Reading a greasy helix with a charged rim: a binder for a TPR protein

The residue to notice first on this target is a tyrosine. It sits near the start of a long helix that is otherwise almost entirely greasy, and it brings both an aromatic ring and a polar hydroxyl to a surface made mostly of alanine, valine, leucine and isoleucine. The target is a tetratricopeptide repeat-containing protein from Bosea, and the binder is a 78-residue minibinder. Everything said here about structure and binding is a model's prediction, not an experimental finding.

Target sequence: MQASDQHAVDGRLYIAALIVVGVARKAAPDRALLLNPNSARTLQRGAWNSFYNGQYDKAVDRFRASIRASPLDPRNYNASFGIGFAFFGKECVEAAVEWLEAAMATRPSATFVHRVLASALAHLGRVEEARRAADTFLAGHPGMTVSAILETLPKNAPSYIERFAEGMRKSGIPD
Starting binder sequence: MSKKIKEAWEKAKKSFGDMINADNLDEFVEQLEDNVPEGMPPPLSLKEIKKIAKEFGLDEEEVIEVAKEQGFLDLNLD

The tyrosine is the target's Y14. After it come I15, A16, A17, L18, I19, V20 and V21, and the helix runs on to two positive residues, R25 and K26. More arginines, R41, R45 and R75, stand nearby. The starting binder answers with greasy side chains, such as F28 and L32, and with acids, such as E33 and E65. Each variant below is built on the parent, the best design so far, and replaces it only if it is predicted to bind better.

For the variant with the swaps S15I, E33K and M40S, the predicted strength of binding shrinks. In the parent, the binder's S15 on helix 1 touches the target's L13, and M40 in a loop rests on R45 and W48. E33 on helix 2 touches Y14 and forms salt bridges with R41, R45 and R75. The model finds no trustworthy placement for the variant, so its new contacts can't be read. One likely problem is charge: E33K puts a positive lysine where an acid faced three arginines. The three swaps can't be separated.

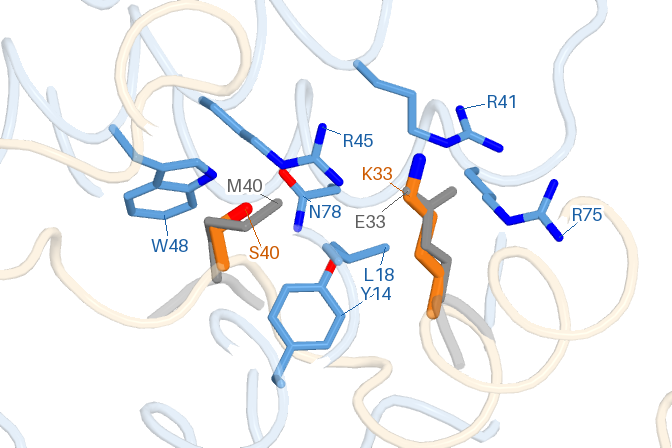
E33K and M40S, with the variant laid onto the earlier design's pose: old side chains in gray, new ones in orange, and the target's Y14, L18, R41, R45, W48, R75 and N78 in blue. Only one of the repeated predictions is pictured each time, with dashes for its possible hydrogen bonds; some don't hold up in repeat predictions, and the text doesn't count them.

Modeling suggests that, with D26V, F28L and L32F together, the binder loses affinity for the target. All three positions are on the binder's helix 2. In the parent, D26 pairs with the target's R25, F28 covers A17 and V21, and L32 lies against Y14 and L18. The variant's pose is too uncertain to show what replaces these contacts. D26V does remove a negative charge that had a positive partner, which may be part of the cost, though the greasy swaps could matter as much.

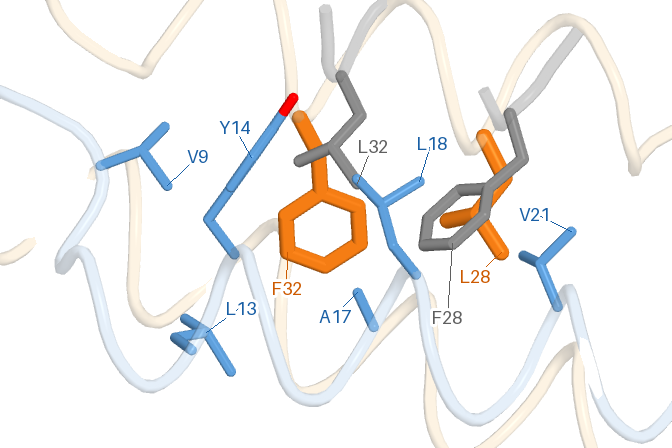
F28L and L32F, with the variant laid onto the earlier design's pose, beside the target's V9, L13, Y14, A17, L18 and V21.

Binding by the L32D variant is predicted to trail that of the parent. This swap stands alone, so the result belongs to it. The parent's L32 sits on helix 2 against the target's Y14 and L18, and aspartate puts a charge in that greasy spot. That mismatch probably explains the loss, although the model is unsure how the variant docks.

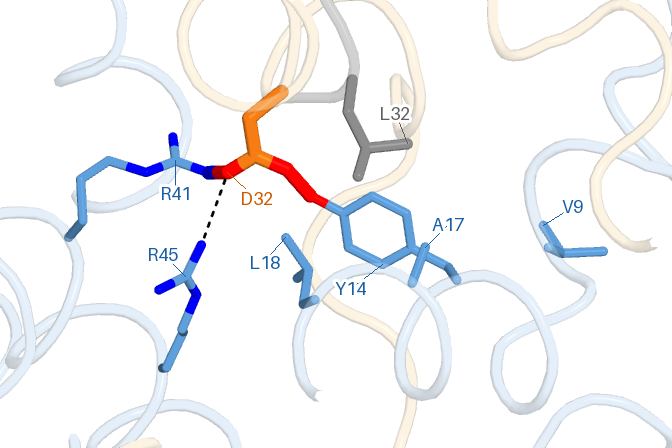
L32D, beside the target's V9, Y14, A17, L18, R41 and R45.

The binder with F28W, G39N and G71I is expected to bind the target less avidly than the parent. F28 fills a spot on helix 2 over the target's A17 and V21. The two glycines are in loops and make only slight contact, G39 near F81 and F112, G71 near R45. All three swaps add bulk, and the interface may lack room for it. With no reliable pose, that remains a guess, and no single swap can be blamed.

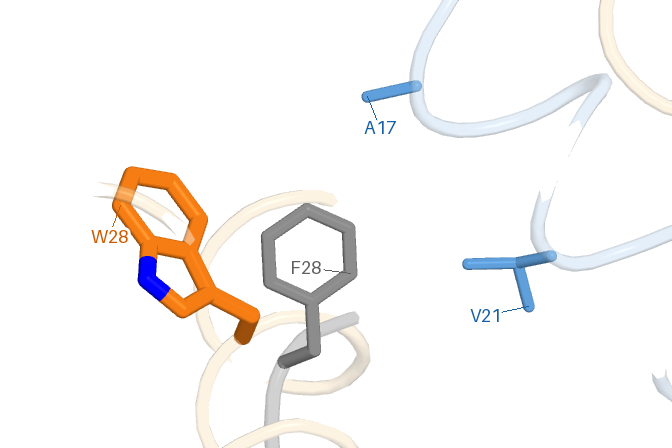
F28W, with the variant laid onto the earlier design's pose, beside the target's A17 and V21.

The predicted effect of P42A on binding is neutral. The binder's P42 is in the loop after helix 2, where it touches the target's Y52 and P154. The smaller alanine keeps P154 and gives up Y52. The lost contact probably contributes little, since the design ranks about level without it. The parent stays as it was.

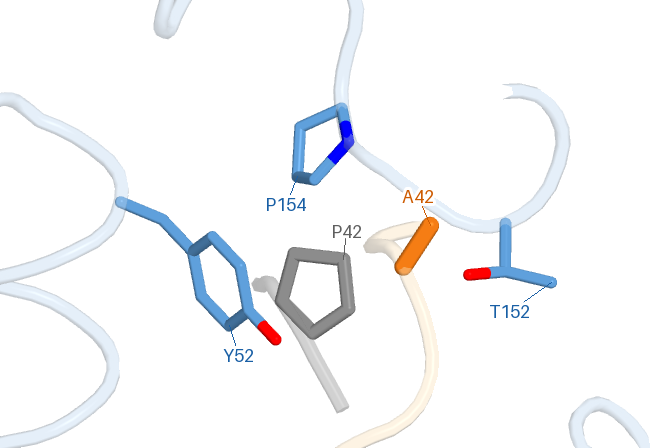
P42A, beside the target's Y52, T152 and P154.

For the I52T variant, the predicted strength of binding persists. I52 is on the binder's helix 3, against the target's A16, and threonine holds that same contact. The pose shifts slightly: the binder's M40 gains side-chain contacts with Y52, F81 and F85 but loses its backbone hydrogen bond to Y52. Threonine is still compact and only mildly polar, which may be why the spot tolerates it. The parent keeps its isoleucine.

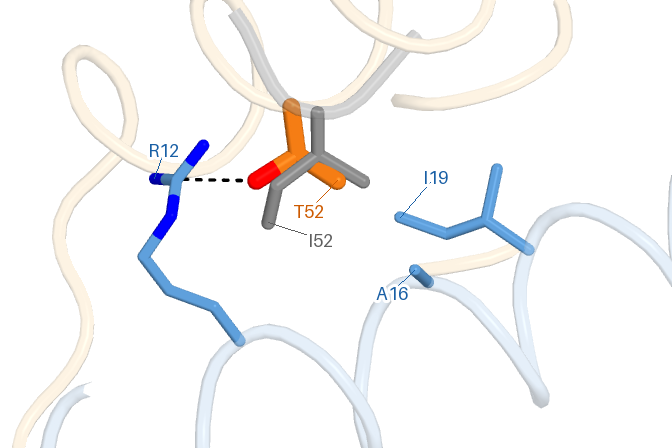
I52T, beside the target's R12, A16 and I19.

Modeling suggests that, with A8G, E62V and E65A, the binder loses affinity for the target. A8 on helix 1 and E62 on helix 4 only graze the target, at V20 and V23. E65, also on helix 4, has a clearer job, a salt bridge with K26. Alanine can't carry that charge, so E65A is a reasonable suspect. The variant has no dependable pose, though, and the swaps arrive together.

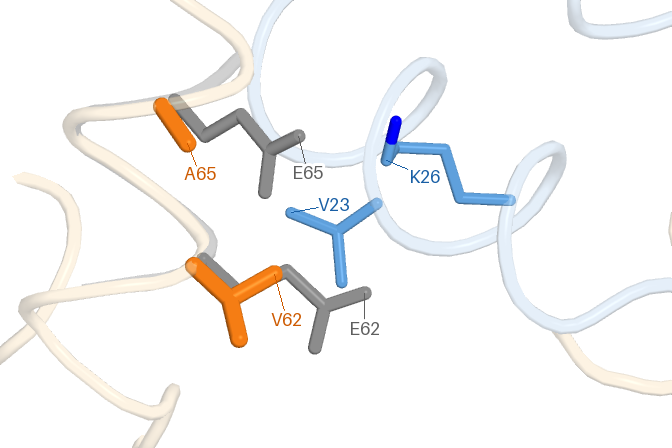
E62V and E65A, with the variant laid onto the earlier design's pose, beside the target's V23 and K26.

Binding by the variant with W9F, M19R and D74S is predicted to surpass that of the parent by a wide margin. On helix 1, W9 merely brushes the target's V20, while F9 settles against V21. In the loop after that helix, M19 gives up its contact with V9, and R19 makes only a light one with L13. In the C-terminal loop, S74 gains a contact with N49. The whole pose shifts too, and these modest local changes don't fully explain so large a gain. The three swaps share the credit, and all are carried forward in the new parent.

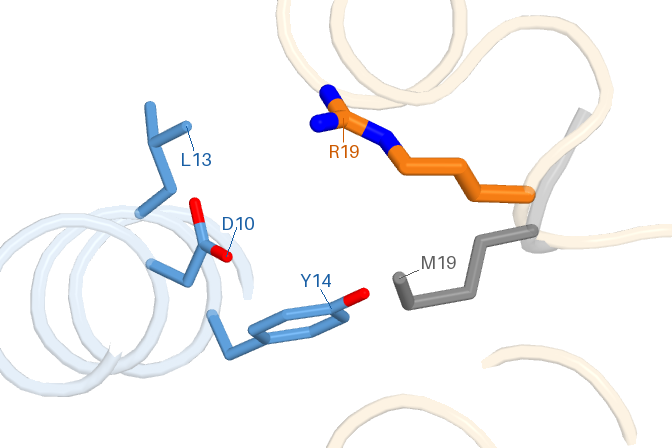
M19R, with the old binder laid onto the new pose, beside the target's D10, L13 and Y14.

The binder with E38D, I52Q and F72Y is expected to bind the target less avidly than this new parent. E38, in the loop after helix 2, forms salt bridges with the target's R75 and R107 and a hydrogen bond to Y77. The shorter D38 keeps none of these and only skims its neighbors. Q52 trades A16 for I15, and Y72 loses I15 and I19 while gaining Y14. The lost charge pairs are a plausible cause, but not an isolated one.

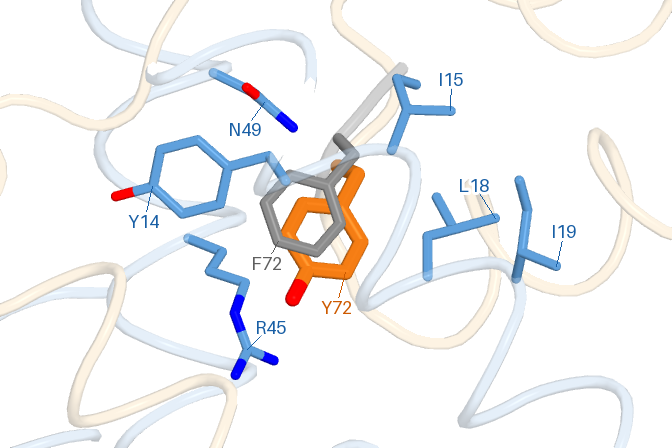
F72Y, beside the target's Y14, I15, L18, I19, R45 and N49.

The predicted effect of E33I on binding is strongly unfavorable. Here the swap is alone. In the current parent, the binder's E33 touches the target's L18 and R41 and forms a salt bridge with R45. I33 touches Y14 but can't pair with an arginine. Losing a negative charge in this positive neighborhood is the likely reason, and the shifted pose also costs helix 1 some contacts with V23 and A24.

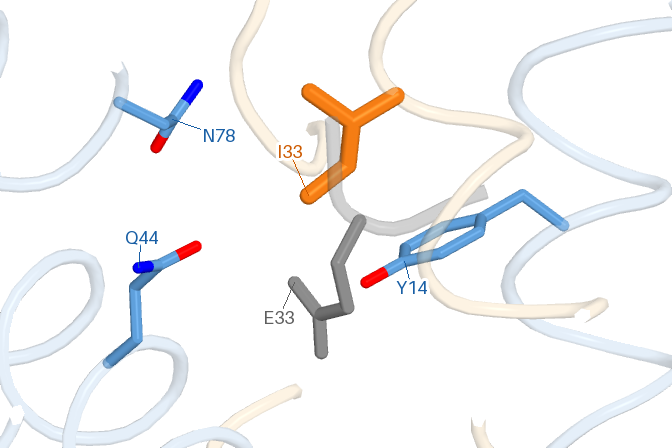
E33I, with the old binder laid onto the new pose, beside the target's Y14, Q44 and N78.

For the E65K variant, the predicted strength of binding shrinks sharply. The binder's E65 pairs with the target's K26, and the swap puts one lysine against another. The two still touch, but now as like charges. Repulsion in place of attraction is the simplest explanation, and with only one swap made, the loss is this position's own.

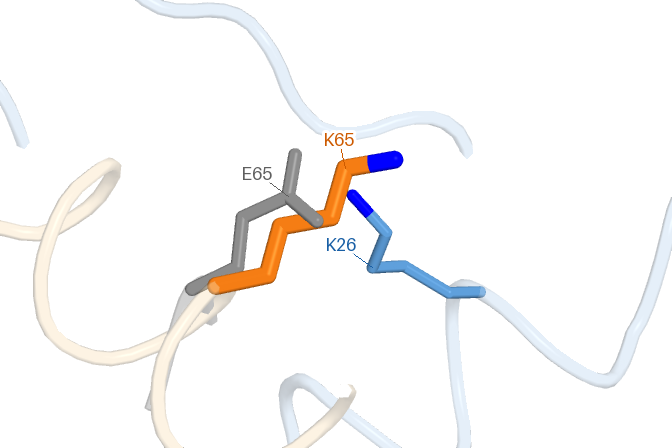
E65K, beside the target's K26.

Modeling suggests that, with L25Q, P41Y and V63W, the binder loses much of its affinity for the target. In the parent, L25 on helix 2 lies against the target's R25, P41 in the loop sits on W48, and V63 on helix 4 lightly meets I19 and V23. Two of the swaps bring in large aromatic rings, which may crowd the interface. The model doesn't commit to a pose, so the damage can't be assigned to any one of them.

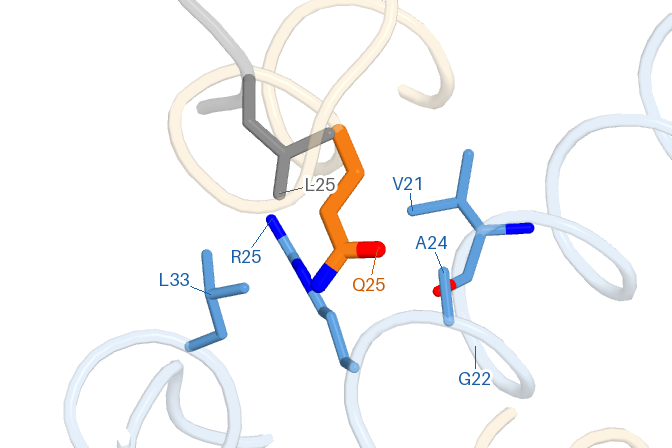
L25Q, with the variant laid onto the earlier design's pose, beside the target's V21, G22, A24, R25 and L33.

Binding by the K51E variant is predicted to trail that of the parent. K51 is on the binder's helix 3 and has no lasting contact with the target, and neither does E51. Elsewhere, P42 loses P154 and N76 loses N53, while G39 gains a backbone hydrogen bond to W48. Nothing at the swapped position explains the drop.

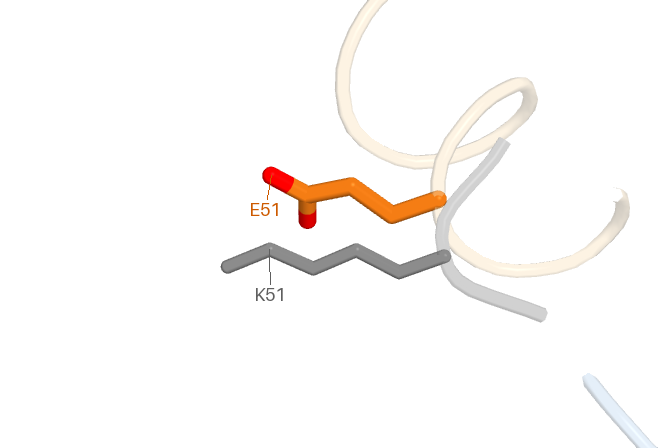
K51E, with no target residue close enough to be drawn.

The binder with E7K, E38L and F72L is expected to bind the target more avidly than the parent. Position 7, on helix 1, has no steady contact before or after. At position 38, leucine gives up the glutamate's salt bridges with R75 and R107 but settles against R115 and T152, and its backbone hydrogen-bonds to R115. L72 keeps I15 and L18 and lets go of I19 and R45. Away from the swaps, R19 now forms a salt bridge with the target's D10. The new contacts may outweigh the lost ones, but no swap is tested alone. All three join the parent.

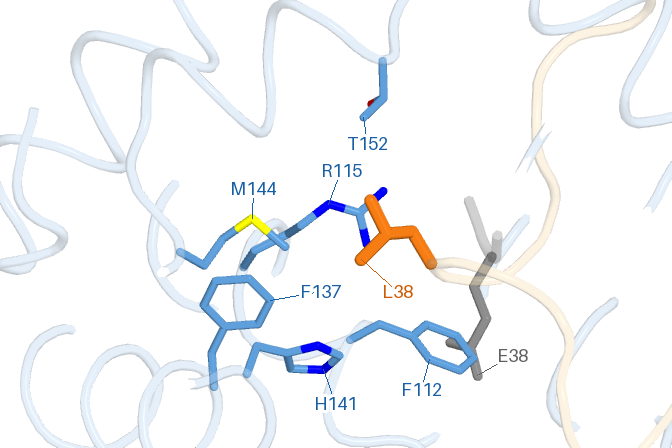
E38L, with the old binder laid onto the new pose, beside the target's F112, R115, F137, H141, M144 and T152.

The predicted effect of P43Y, V63L and L72A on binding is strongly unfavorable. P43 in the loop touches the target's N49 and Y52, V63 on helix 4 touches I19, and L72 in the C-terminal loop covers I15 and L18. L72A leaves a much smaller side chain for that greasy pair, a likely weakness. The variant's docking is unclear, however, and the other swaps may share the blame.

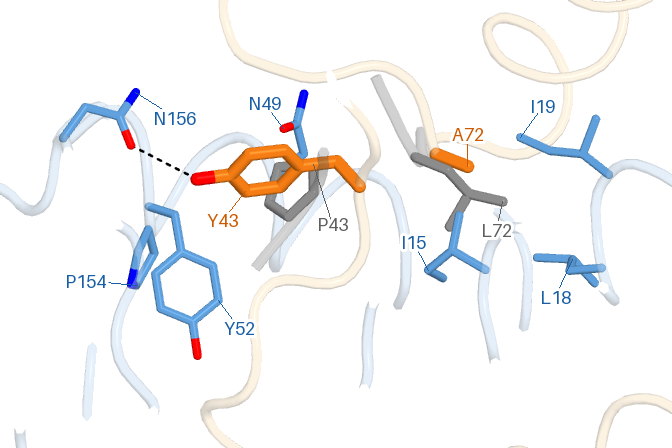
P43Y and L72A, beside the target's I15, L18, I19, N49, Y52, P154 and N156.

For the L75E variant, the predicted strength of binding grows. The binder's L75, near the C-terminus, rests on the target's N49 and N53, two polar residues. E75 keeps N49, adds a backbone hydrogen bond to it, and forms a salt bridge with R62. An acid facing an arginine is a natural match, and as the only swap made, it can take the credit. E75 is carried forward.

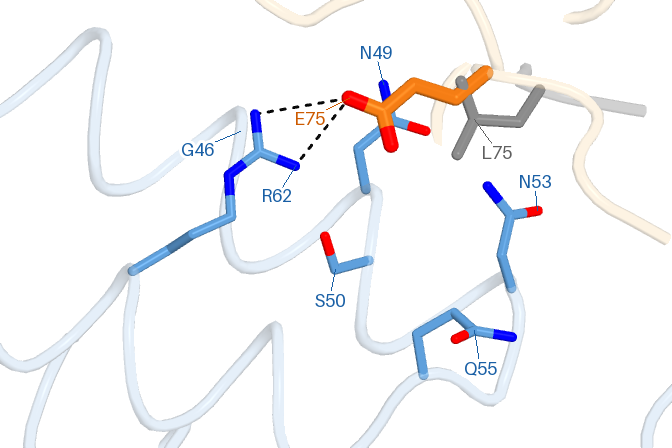
L75E, beside the target's G46, N49, S50, N53, Q55 and R62.

Modeling suggests that, with K51E, L72F and N76D, the binder loses affinity for the target. Positions 51 and 76 make only faint contact, with R12 and N53, whichever residue is there. F72 keeps I15, L18 and R45 and even adds I19, so the swapped positions don't account for the loss. Elsewhere, E30 drops its salt bridge with R75 and Q70 its hydrogen bond to R45, which may matter more.

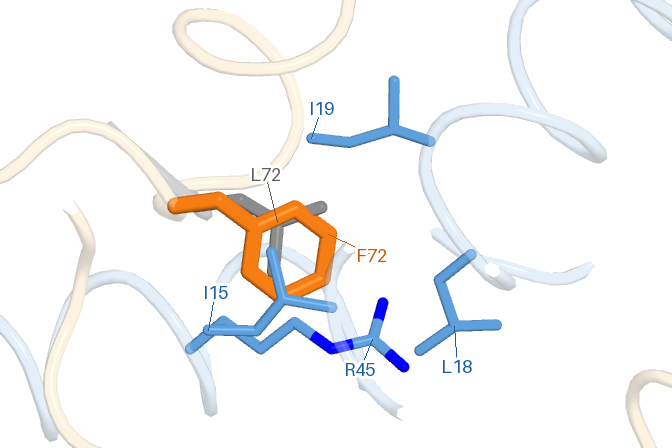
L72F, beside the target's I15, L18, I19 and R45.

Binding by the variant with F28M, L44M and E75S is predicted to trail that of the parent by a wide margin. M28 keeps V21 but loses A17. M44, in the loop before helix 3, keeps I15 and adds R12. S75 holds nothing steadily, so the salt bridge with R62 and the contacts with N49 are gone. Losing that charge pair probably hurts, though F28M may contribute too.

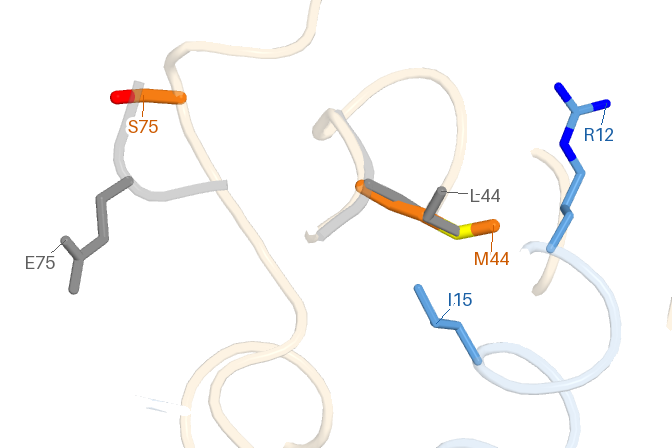
L44M and E75S, with the old binder laid onto the new pose, beside the target's R12 and I15.

The best design overall is therefore the L75E variant. Compared with the start, it carries E7K, W9F, M19R, E38L, F72L, D74S and L75E, and it is predicted to bind far better.

Best binder sequence: MSKKIKKAFEKAKKSFGDRINADNLDEFVEQLEDNVPLGMPPPLSLKEIKKIAKEFGLDEEEVIEVAKEQGLLSENLD

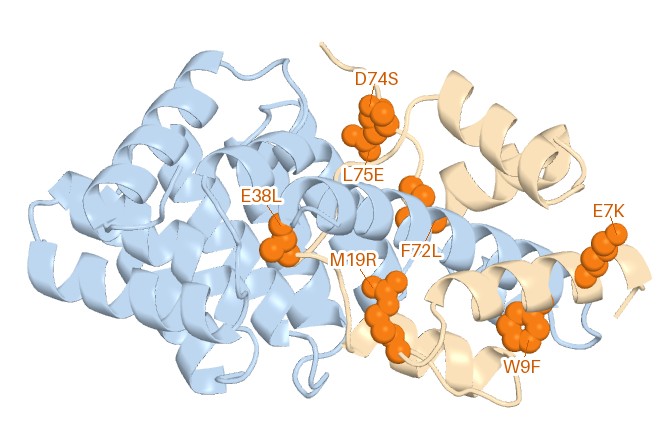
The whole final complex, with the target in pale blue, the binder in pale orange, and the side chains that differ from the start as orange spheres.

What does this target want from a binder? The predictions favor a greasy face over the helix from Y14 to A24, with acids placed where the target is positive. On the binder's helix 2, L32 should stay greasy, since aspartate alone is unfavorable there. F28 covers A17 and V21, and leucine, tryptophan and methionine all appear in losing variants, though never alone. At position 72, leucine does well as part of a group, while alanine, tyrosine and a return to phenylalanine each sit in groups that lose.

The charge lessons are firmer. Position 33 favors glutamate near R41, R45 and R75, position 65 favors glutamate beside K26, and position 75 favors glutamate beside R62. Each rests on at least one swap made alone. Position 38 is less simple: leucine appears in a winning group although it gives up salt bridges, while aspartate appears in a losing one.

Some places are forgiving. P42A and I52T leave predicted binding about level, though I52Q sits in a losing group. K51 is best left as lysine, for reasons the contacts don't reveal. The main things to avoid are a charge in the greasy center, a positive side chain facing the target's own lysine and arginines, and large aromatic swaps at tight positions such as 41, 43 and 63, where the evidence comes only from grouped swaps. Whether any of these designs binds in reality is still unknown.